Side-chain chemistry in an antibody Fv against an EthD domain-containing protein

This site, on an EthD domain-containing protein from Rhodobacterales, posed a problem of mixed chemistry. Its largely helical surface set leucines, prolines and alanines among charged and polar groups, so a binder had to cover nonpolar atoms without leaving buried polar ones unpaired. All structures and binding verdicts here came from computation, not experiment.

Target sequence: MFVRCAFFKGKIKDGMEADFHIHWRENLLPLWSAFPNLQELRVMREVESDDPDSPFPLVMAMKFKTRDDIEEALNSPTRWQSKEVSKRLFDMFDGHVIHTVFAADQFDPM

Starting Fv: VH: EVQLVQSGAEVKKPGASVKVSCKASGYTDEFYIIHWVRQAPGQGLEWIGGIFFVNGRAKYRQKFQGRVTMTADTSTSTVYMELSSLRSEDTAVYYCARKPIVILLVPGDGNNLVWGQGTLVTVSS VL: DVQVTQSPSSLSASVGDRVTITCRSSQSLDPYYAPFAFSWYLHKPGKAPQLLIYEASKRASGVPDRFSGSGSGTDFTLTISSLQPEDFATYYCMQGDFPVLTFGQGTKVEIK

Residues are numbered sequentially along each chain, not by an antibody convention. Each variant was made from, and compared with, the best design up to that point, called the template.

1. Heavy-chain Ile103 to Thr with light-chain Phe98 to Tyr left predicted binding about unchanged. Thr103 gave up the contact with target Asn27, while Tyr98 stayed against target Leu29 and Pro30 but lost Ser33. Keeping an aromatic ring may have preserved enough of that packing. Neither edit was kept.

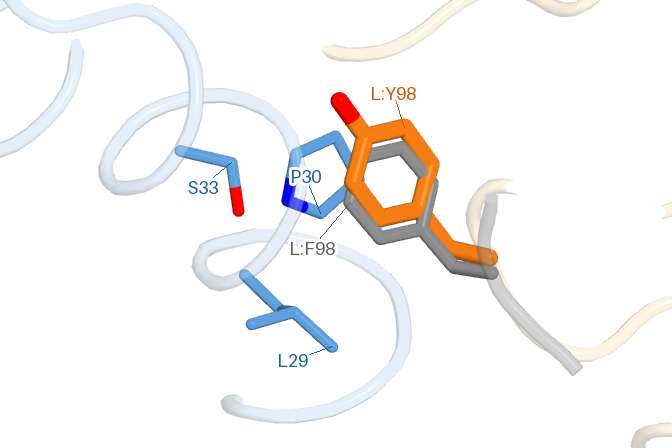
Light-chain Phe98 to Tyr beside target Leu29, Pro30 and Ser33, with the old side chain gray, the new one orange and target residues blue. The close-ups each come from a single predicted structure, whose polar contacts are dashed; the text goes by what most predictions agree on, which may be fewer bonds.

2. Heavy-chain Ile103 to Pro and Leu105 to Asp were predicted to stabilize the complex greatly. In CDR-H3, Pro103 retained target Asn27 and also reached Val85, while Asp105 lost the leucine's marginal contact with target Arg88. Proline restricts the backbone and may have held the loop in a favorable shape, though the edits were not tested separately. This variant became the template.

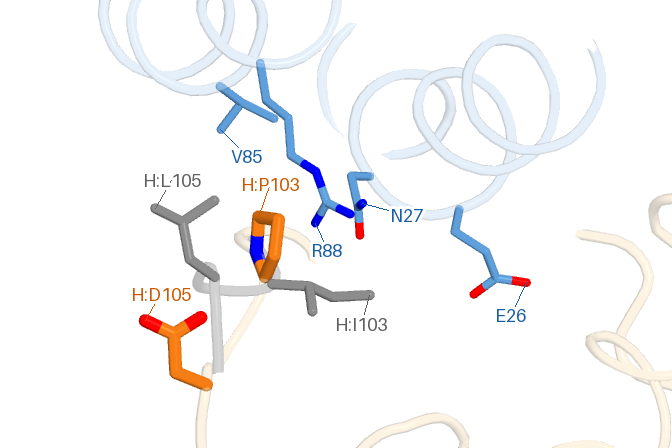
Heavy-chain Ile103 to Pro and Leu105 to Asp, with target Glu26, Asn27, Val85 and Arg88.

3. Heavy-chain Glu30 to Leu and Phe31 to Tyr underperformed in silico and were dropped. In CDR-H1, Phe31 had rested against target Pro77, Thr78 and Gln81; Tyr31 met Leu31 and Gln81 instead. Position 30 lost only a faint contact with target Pro77. The added hydroxyl may have displaced the ring, and new contacts elsewhere, including a salt bridge from heavy-chain Lys99 to target Glu26, did not compensate.

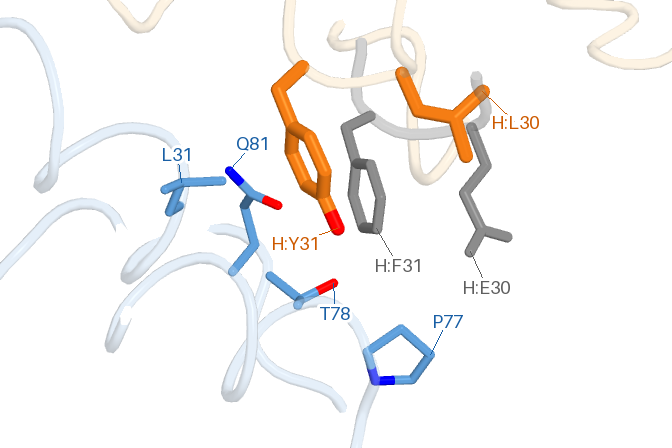
Heavy-chain Phe31 to Tyr and Glu30 to Leu, with target Leu31, Pro77, Thr78 and Gln81.

4. With heavy-chain Asn55 to Tyr and Val102 to Ser, the Fv was expected to be a weaker binder. Tyr55 traded a hydrogen bond to the backbone of target Ala34 for bonds to Thr78 and packing against both. Ser102 only grazed target Gln81, where valine had sat closely. The lost nonpolar packing and backbone bond may have outweighed the gains, and the template stood.

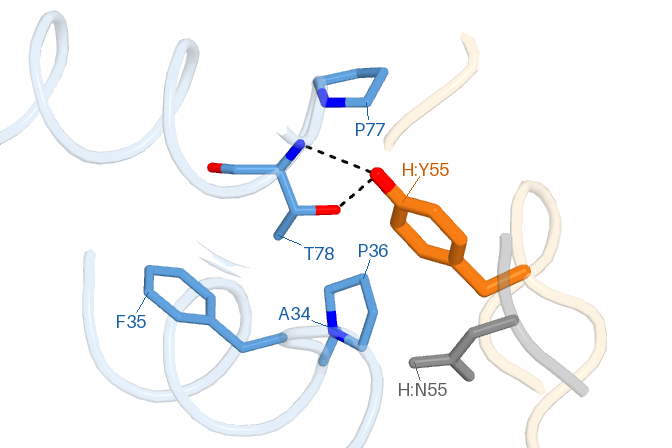
Heavy-chain Asn55 to Tyr near target Ala34, Phe35, Pro77 and Thr78.

5. Heavy-chain Phe52 to Asn and Val54 to Ile were far inferior by the score and were discarded. In CDR-H2, Phe52 had covered target Ser33 and Ala34, but Asn52 scarcely reached Ala34, and Ile54 lost the valine's light contacts. Heavy-chain Asn55 and Arg57 also lost hydrogen bonds to the target backbone, suggesting that nonpolar bulk at position 52 helped seat the loop.

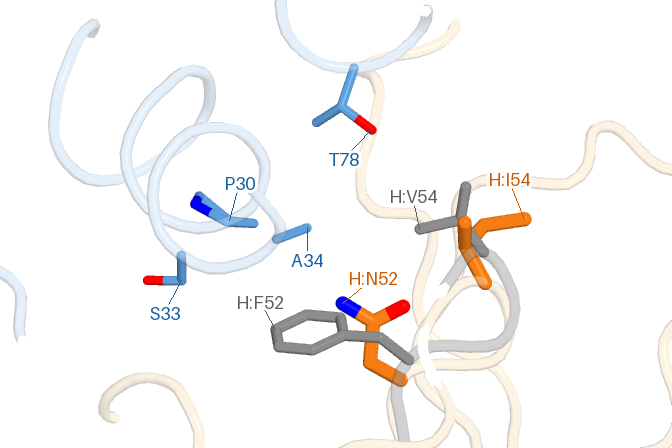
Heavy-chain Phe52 to Asn and Val54 to Ile, with target Pro30, Ser33, Ala34 and Thr78.

6. Heavy-chain Phe52 to Thr and Arg57 to Asp were predicted to destabilize the complex. The small Thr52 only brushed target Ala34. Arg57 had hydrogen-bonded to the backbone of target Ser33 and Phe35, whereas aspartate, shorter and unable to donate to carbonyls, made no lasting contact. Either loss could have mattered, and neither edit was retained.

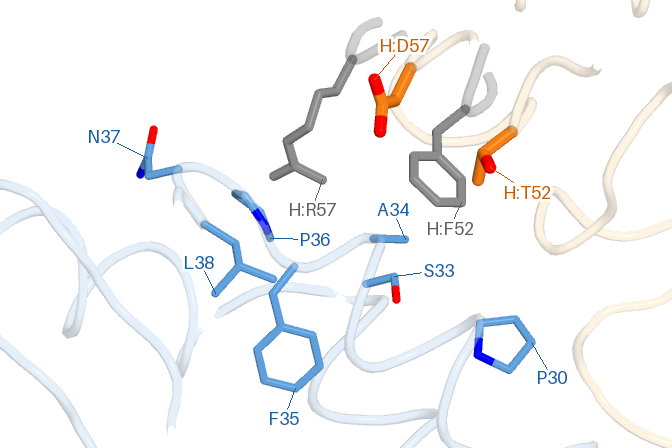
Heavy-chain Arg57 to Asp and Phe52 to Thr, with target Pro30 and Ser33 through Leu38.

7. Heavy-chain Phe52 to Ile and Ile101 to Leu outperformed the template in silico and were carried forward. Ile52 still covered target Ser33 and Ala34, while Leu101 kept target Pro30 but lost Leu31. Heavy-chain Asn55 took over from Arg57 the bonds to the backbone of target Ser33 and Phe35. Position 52 thus appeared to need a sizable hydrophobic group, though not necessarily a ring.

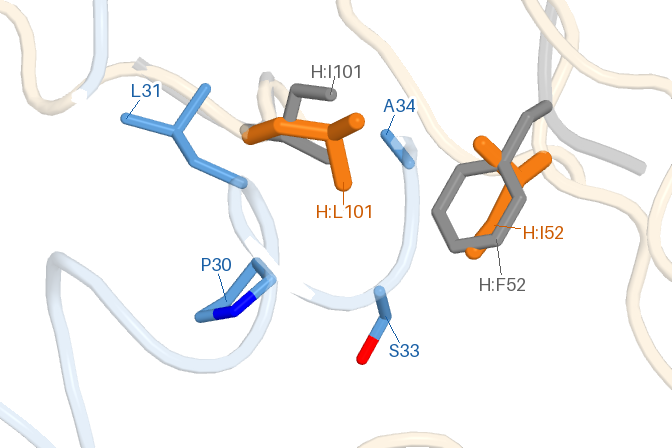
Heavy-chain Ile101 to Leu and Phe52 to Ile, with target Pro30, Leu31, Ser33 and Ala34.

8. Heavy-chain Glu30 to Ile and Asp105 to Leu gave a variant expected to be a stronger binder, which became the template. Ile30, like the glutamate, only skimmed target Pro77, and the restored Leu105 lightly met target Gln81 and Val85. Nearby, heavy-chain Phe31 gained target Leu31, and heavy-chain Val102 gained target Asn27 and Val85. Replacing carboxylates at the rim may have let these neighbors settle closer.

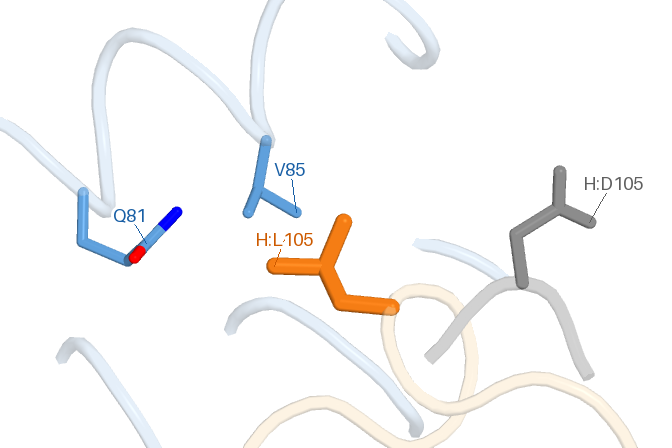
Heavy-chain Asp105 to Leu near target Gln81 and Val85, with the old binder laid onto the new pose.

9. Heavy-chain Phe31 to Ser with light-chain Tyr33 to Ala was predicted to destabilize the complex severely, and the template stayed. Ser31 lost the ring's whole patch of target Leu31, Pro77, Thr78 and Gln81. Ala33 gave up close packing against target Arg25 and Glu26 and a hydrogen bond to Glu26. Both replacements were probably too short to cover those surfaces.

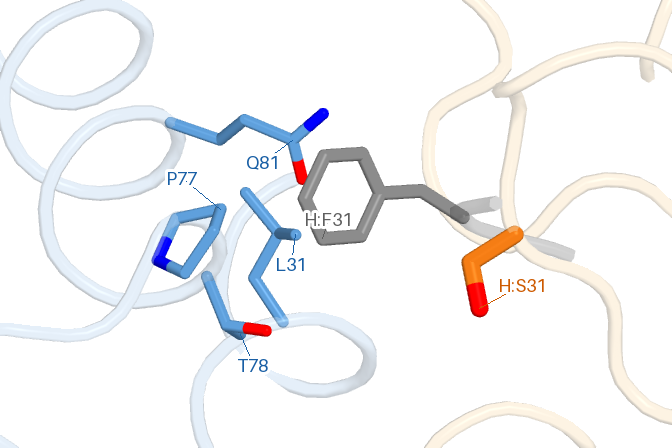
Heavy-chain Phe31 to Ser, with target Leu31, Pro77, Thr78 and Gln81.

10. Heavy-chain Leu105 to Ile and light-chain Leu29 to His were inferior by the score and were set aside. Only glancing contacts disappeared at the edited sites: position 105's with target Gln81 and Val85, and position 29's with target Arg25. However, heavy-chain Phe31 and Val102 lost the packing gained in variant 8, so the cost may have been indirect.

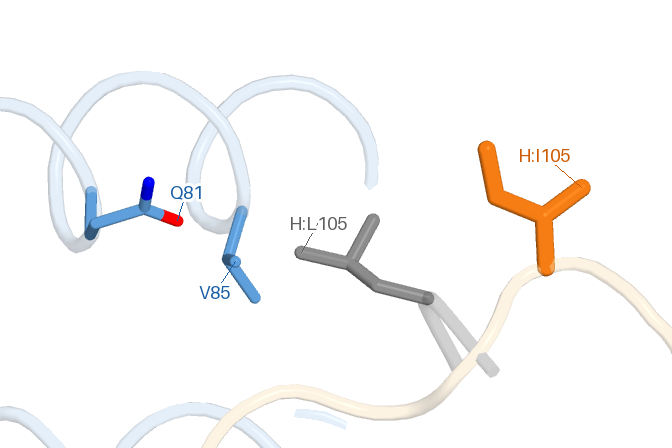
Heavy-chain Leu105 to Ile beside target Gln81 and Val85.

11. Light-chain Phe36 to Ala and Phe98 to Met underperformed by a wide margin in silico and were not adopted. Ala36 no longer reached target Ile22, and Met98 did not hold target Pro30 or Ser33. Heavy-chain Ile52 lost its packing too, and light-chain Glu55 came near the like-charged target Glu26. A flexible hydrophobic chain seemed a poor substitute for a flat ring.

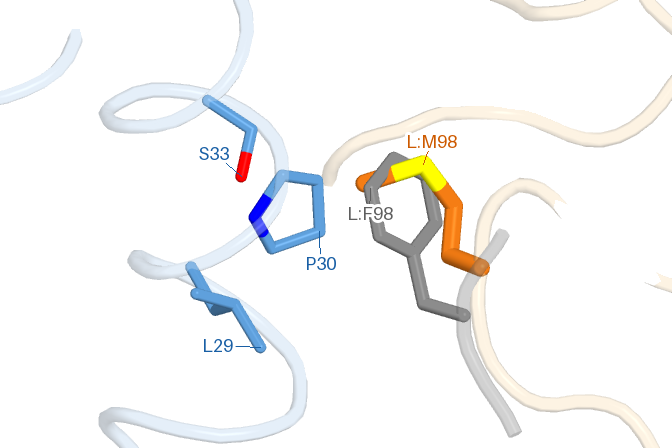
Light-chain Phe98 to Met, with target Leu29, Pro30 and Ser33.

12. Heavy-chain Pro103 to Ser and light-chain Leu29 to Glu were expected to make a weaker binder. Ser103 hydrogen-bonded to target Asn27, which proline only brushed in this template, but heavy-chain Val102 lost its contact there. Glu29 lost the leucine's faint contact with target Arg25 and formed no salt bridge. Proline's rigidity may have been worth more than the added bonds, and the template was unchanged.

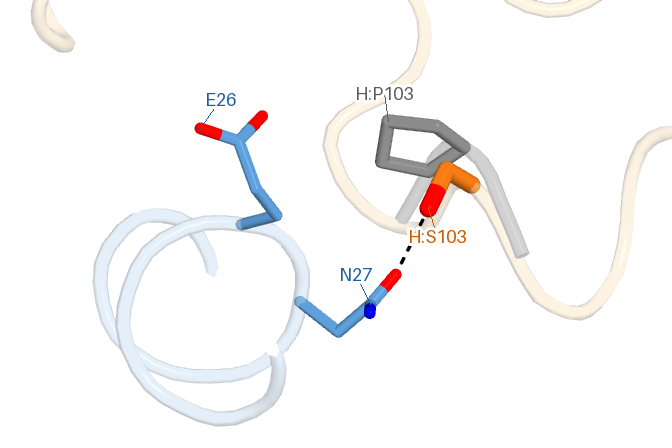
Heavy-chain Pro103 to Ser beside target Glu26 and Asn27.

13. Heavy-chain Pro103 to Arg with light-chain Asp97 to Gly was far inferior by the score and was dropped. Gly97 lost the salt bridge to target Arg25. Arg103 bonded to target Asn27 only through its backbone, while heavy-chain Leu104 lost its packing there. The missing charge pair and a looser loop could both have contributed.

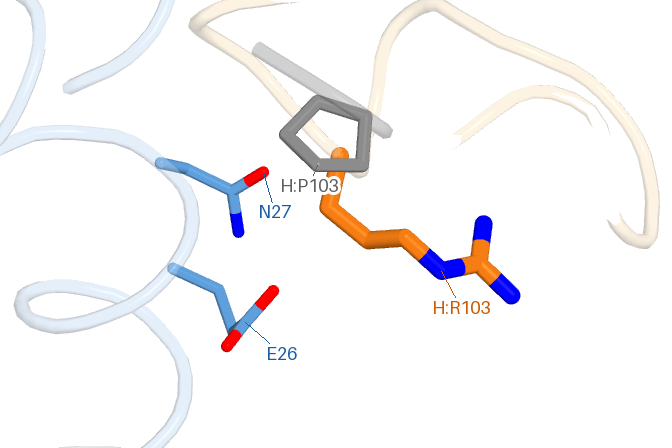
Heavy-chain Pro103 to Arg beside target Glu26 and Asn27.

14. Light-chain Leu29 to Thr and Phe98 to Ser were predicted to destabilize the complex greatly, so neither was kept. Thr29 lost a slight contact with target Arg25, and Ser98 hardly reached target Pro30 and lost Ser33. Heavy-chain Ile52 and Asn55 also lost contacts at target Ser33, as in variant 11, suggesting that the light-chain ring supported CDR-H2 on this shared patch.

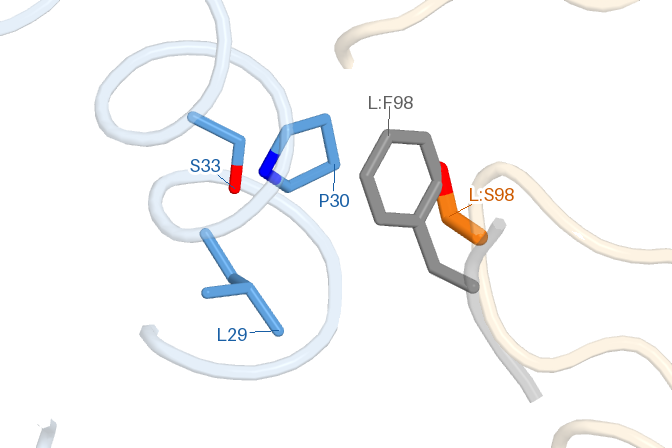
Light-chain Phe98 to Ser, with target Leu29, Pro30 and Ser33.

15. Heavy-chain Phe53 to Pro and Leu104 to Glu performed about level with the template in silico and did not replace it. Position 53 had no persistent target contact in either form. Glu104 kept the leucine's backbone hydrogen bond and packing with target Asn27, and swapped packing against Arg88 for a salt bridge. The cost of desolvating those charges may have offset their attraction.

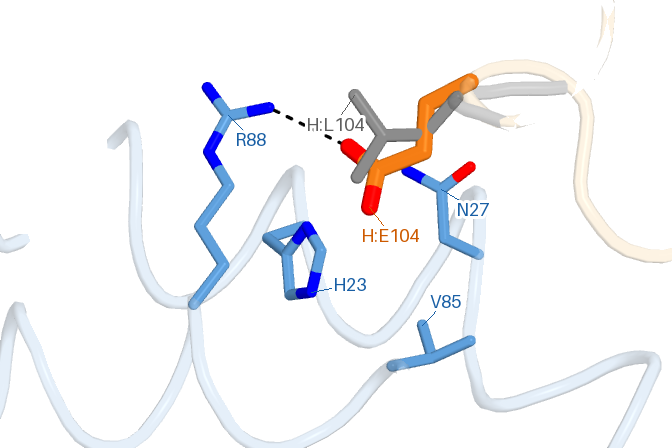
Heavy-chain Leu104 to Glu, with target His23, Asn27, Val85 and Arg88.

16. After heavy-chain Phe31 to Asp and light-chain Phe36 to Ser, the Fv was expected to be a much weaker binder, and the template stood. Asp31 kept only traces of the ring's contacts, at target Thr78 and Gln81. Ser36 left target Ile22 and hydrogen-bonded to Glu26, but light-chain Tyr33 lost its own bond to that glutamate, and light-chain Glu55 again drew near it. The new polar contact apparently could not repay the lost aromatic packing.

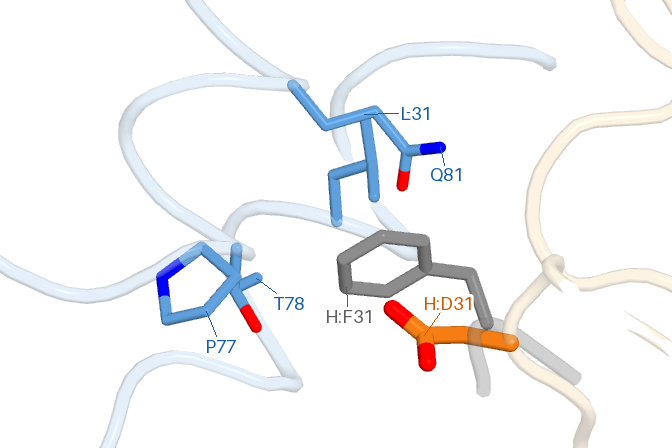
Heavy-chain Phe31 to Asp, with target Leu31, Pro77, Thr78 and Gln81.

Variant 8 was the best overall, far superior to the start by the score, with a confidently predicted interface. Its net edits were heavy-chain Glu30 to Ile, Phe52 to Ile, Ile101 to Leu and Ile103 to Pro.

Final Fv: VH: EVQLVQSGAEVKKPGASVKVSCKASGYTDIFYIIHWVRQAPGQGLEWIGGIIFVNGRAKYRQKFQGRVTMTADTSTSTVYMELSSLRSEDTAVYYCARKPLVPLLVPGDGNNLVWGQGTLVTVSS VL: DVQVTQSPSSLSASVGDRVTITCRSSQSLDPYYAPFAFSWYLHKPGKAPQLLIYEASKRASGVPDRFSGSGSGTDFTLTISSLQPEDFATYYCMQGDFPVLTFGQGTKVEIK

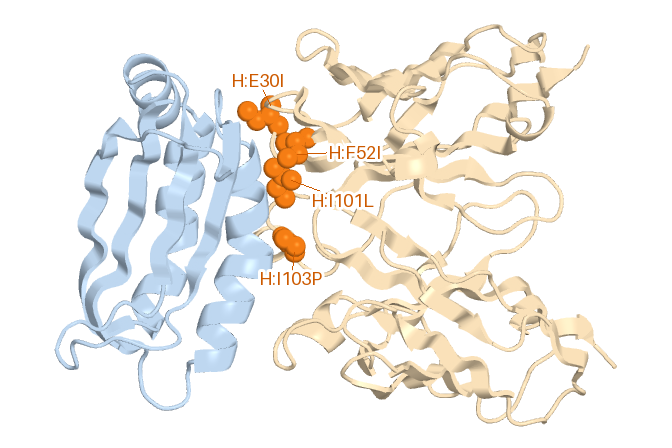
The final complex, with the target pale blue, the binder pale orange and side chains that differ from the start as orange spheres.

Because edits came in pairs, the preference at any single position remained an inference. The predictions favored aromatic cover of the target's helices: phenylalanine at heavy-chain 31, light-chain Tyr33 and Phe36, and phenylalanine or tyrosine at light-chain 98. In the heavy chain they also favored a sizable hydrophobic residue at 52, proline at 103, and nonpolar side chains at 101, 102 and 105, while 104 tolerated leucine or glutamate. The preferred polar groups had definite partners: heavy-chain Asn55 and Arg57 bonded to the target backbone, and light-chain Asp97 paired with target Arg25. The predictions disfavored shrinking the interface rings, placing small polar residues at heavy-chain 52, and giving up packing or loop rigidity for an extra hydrogen bond.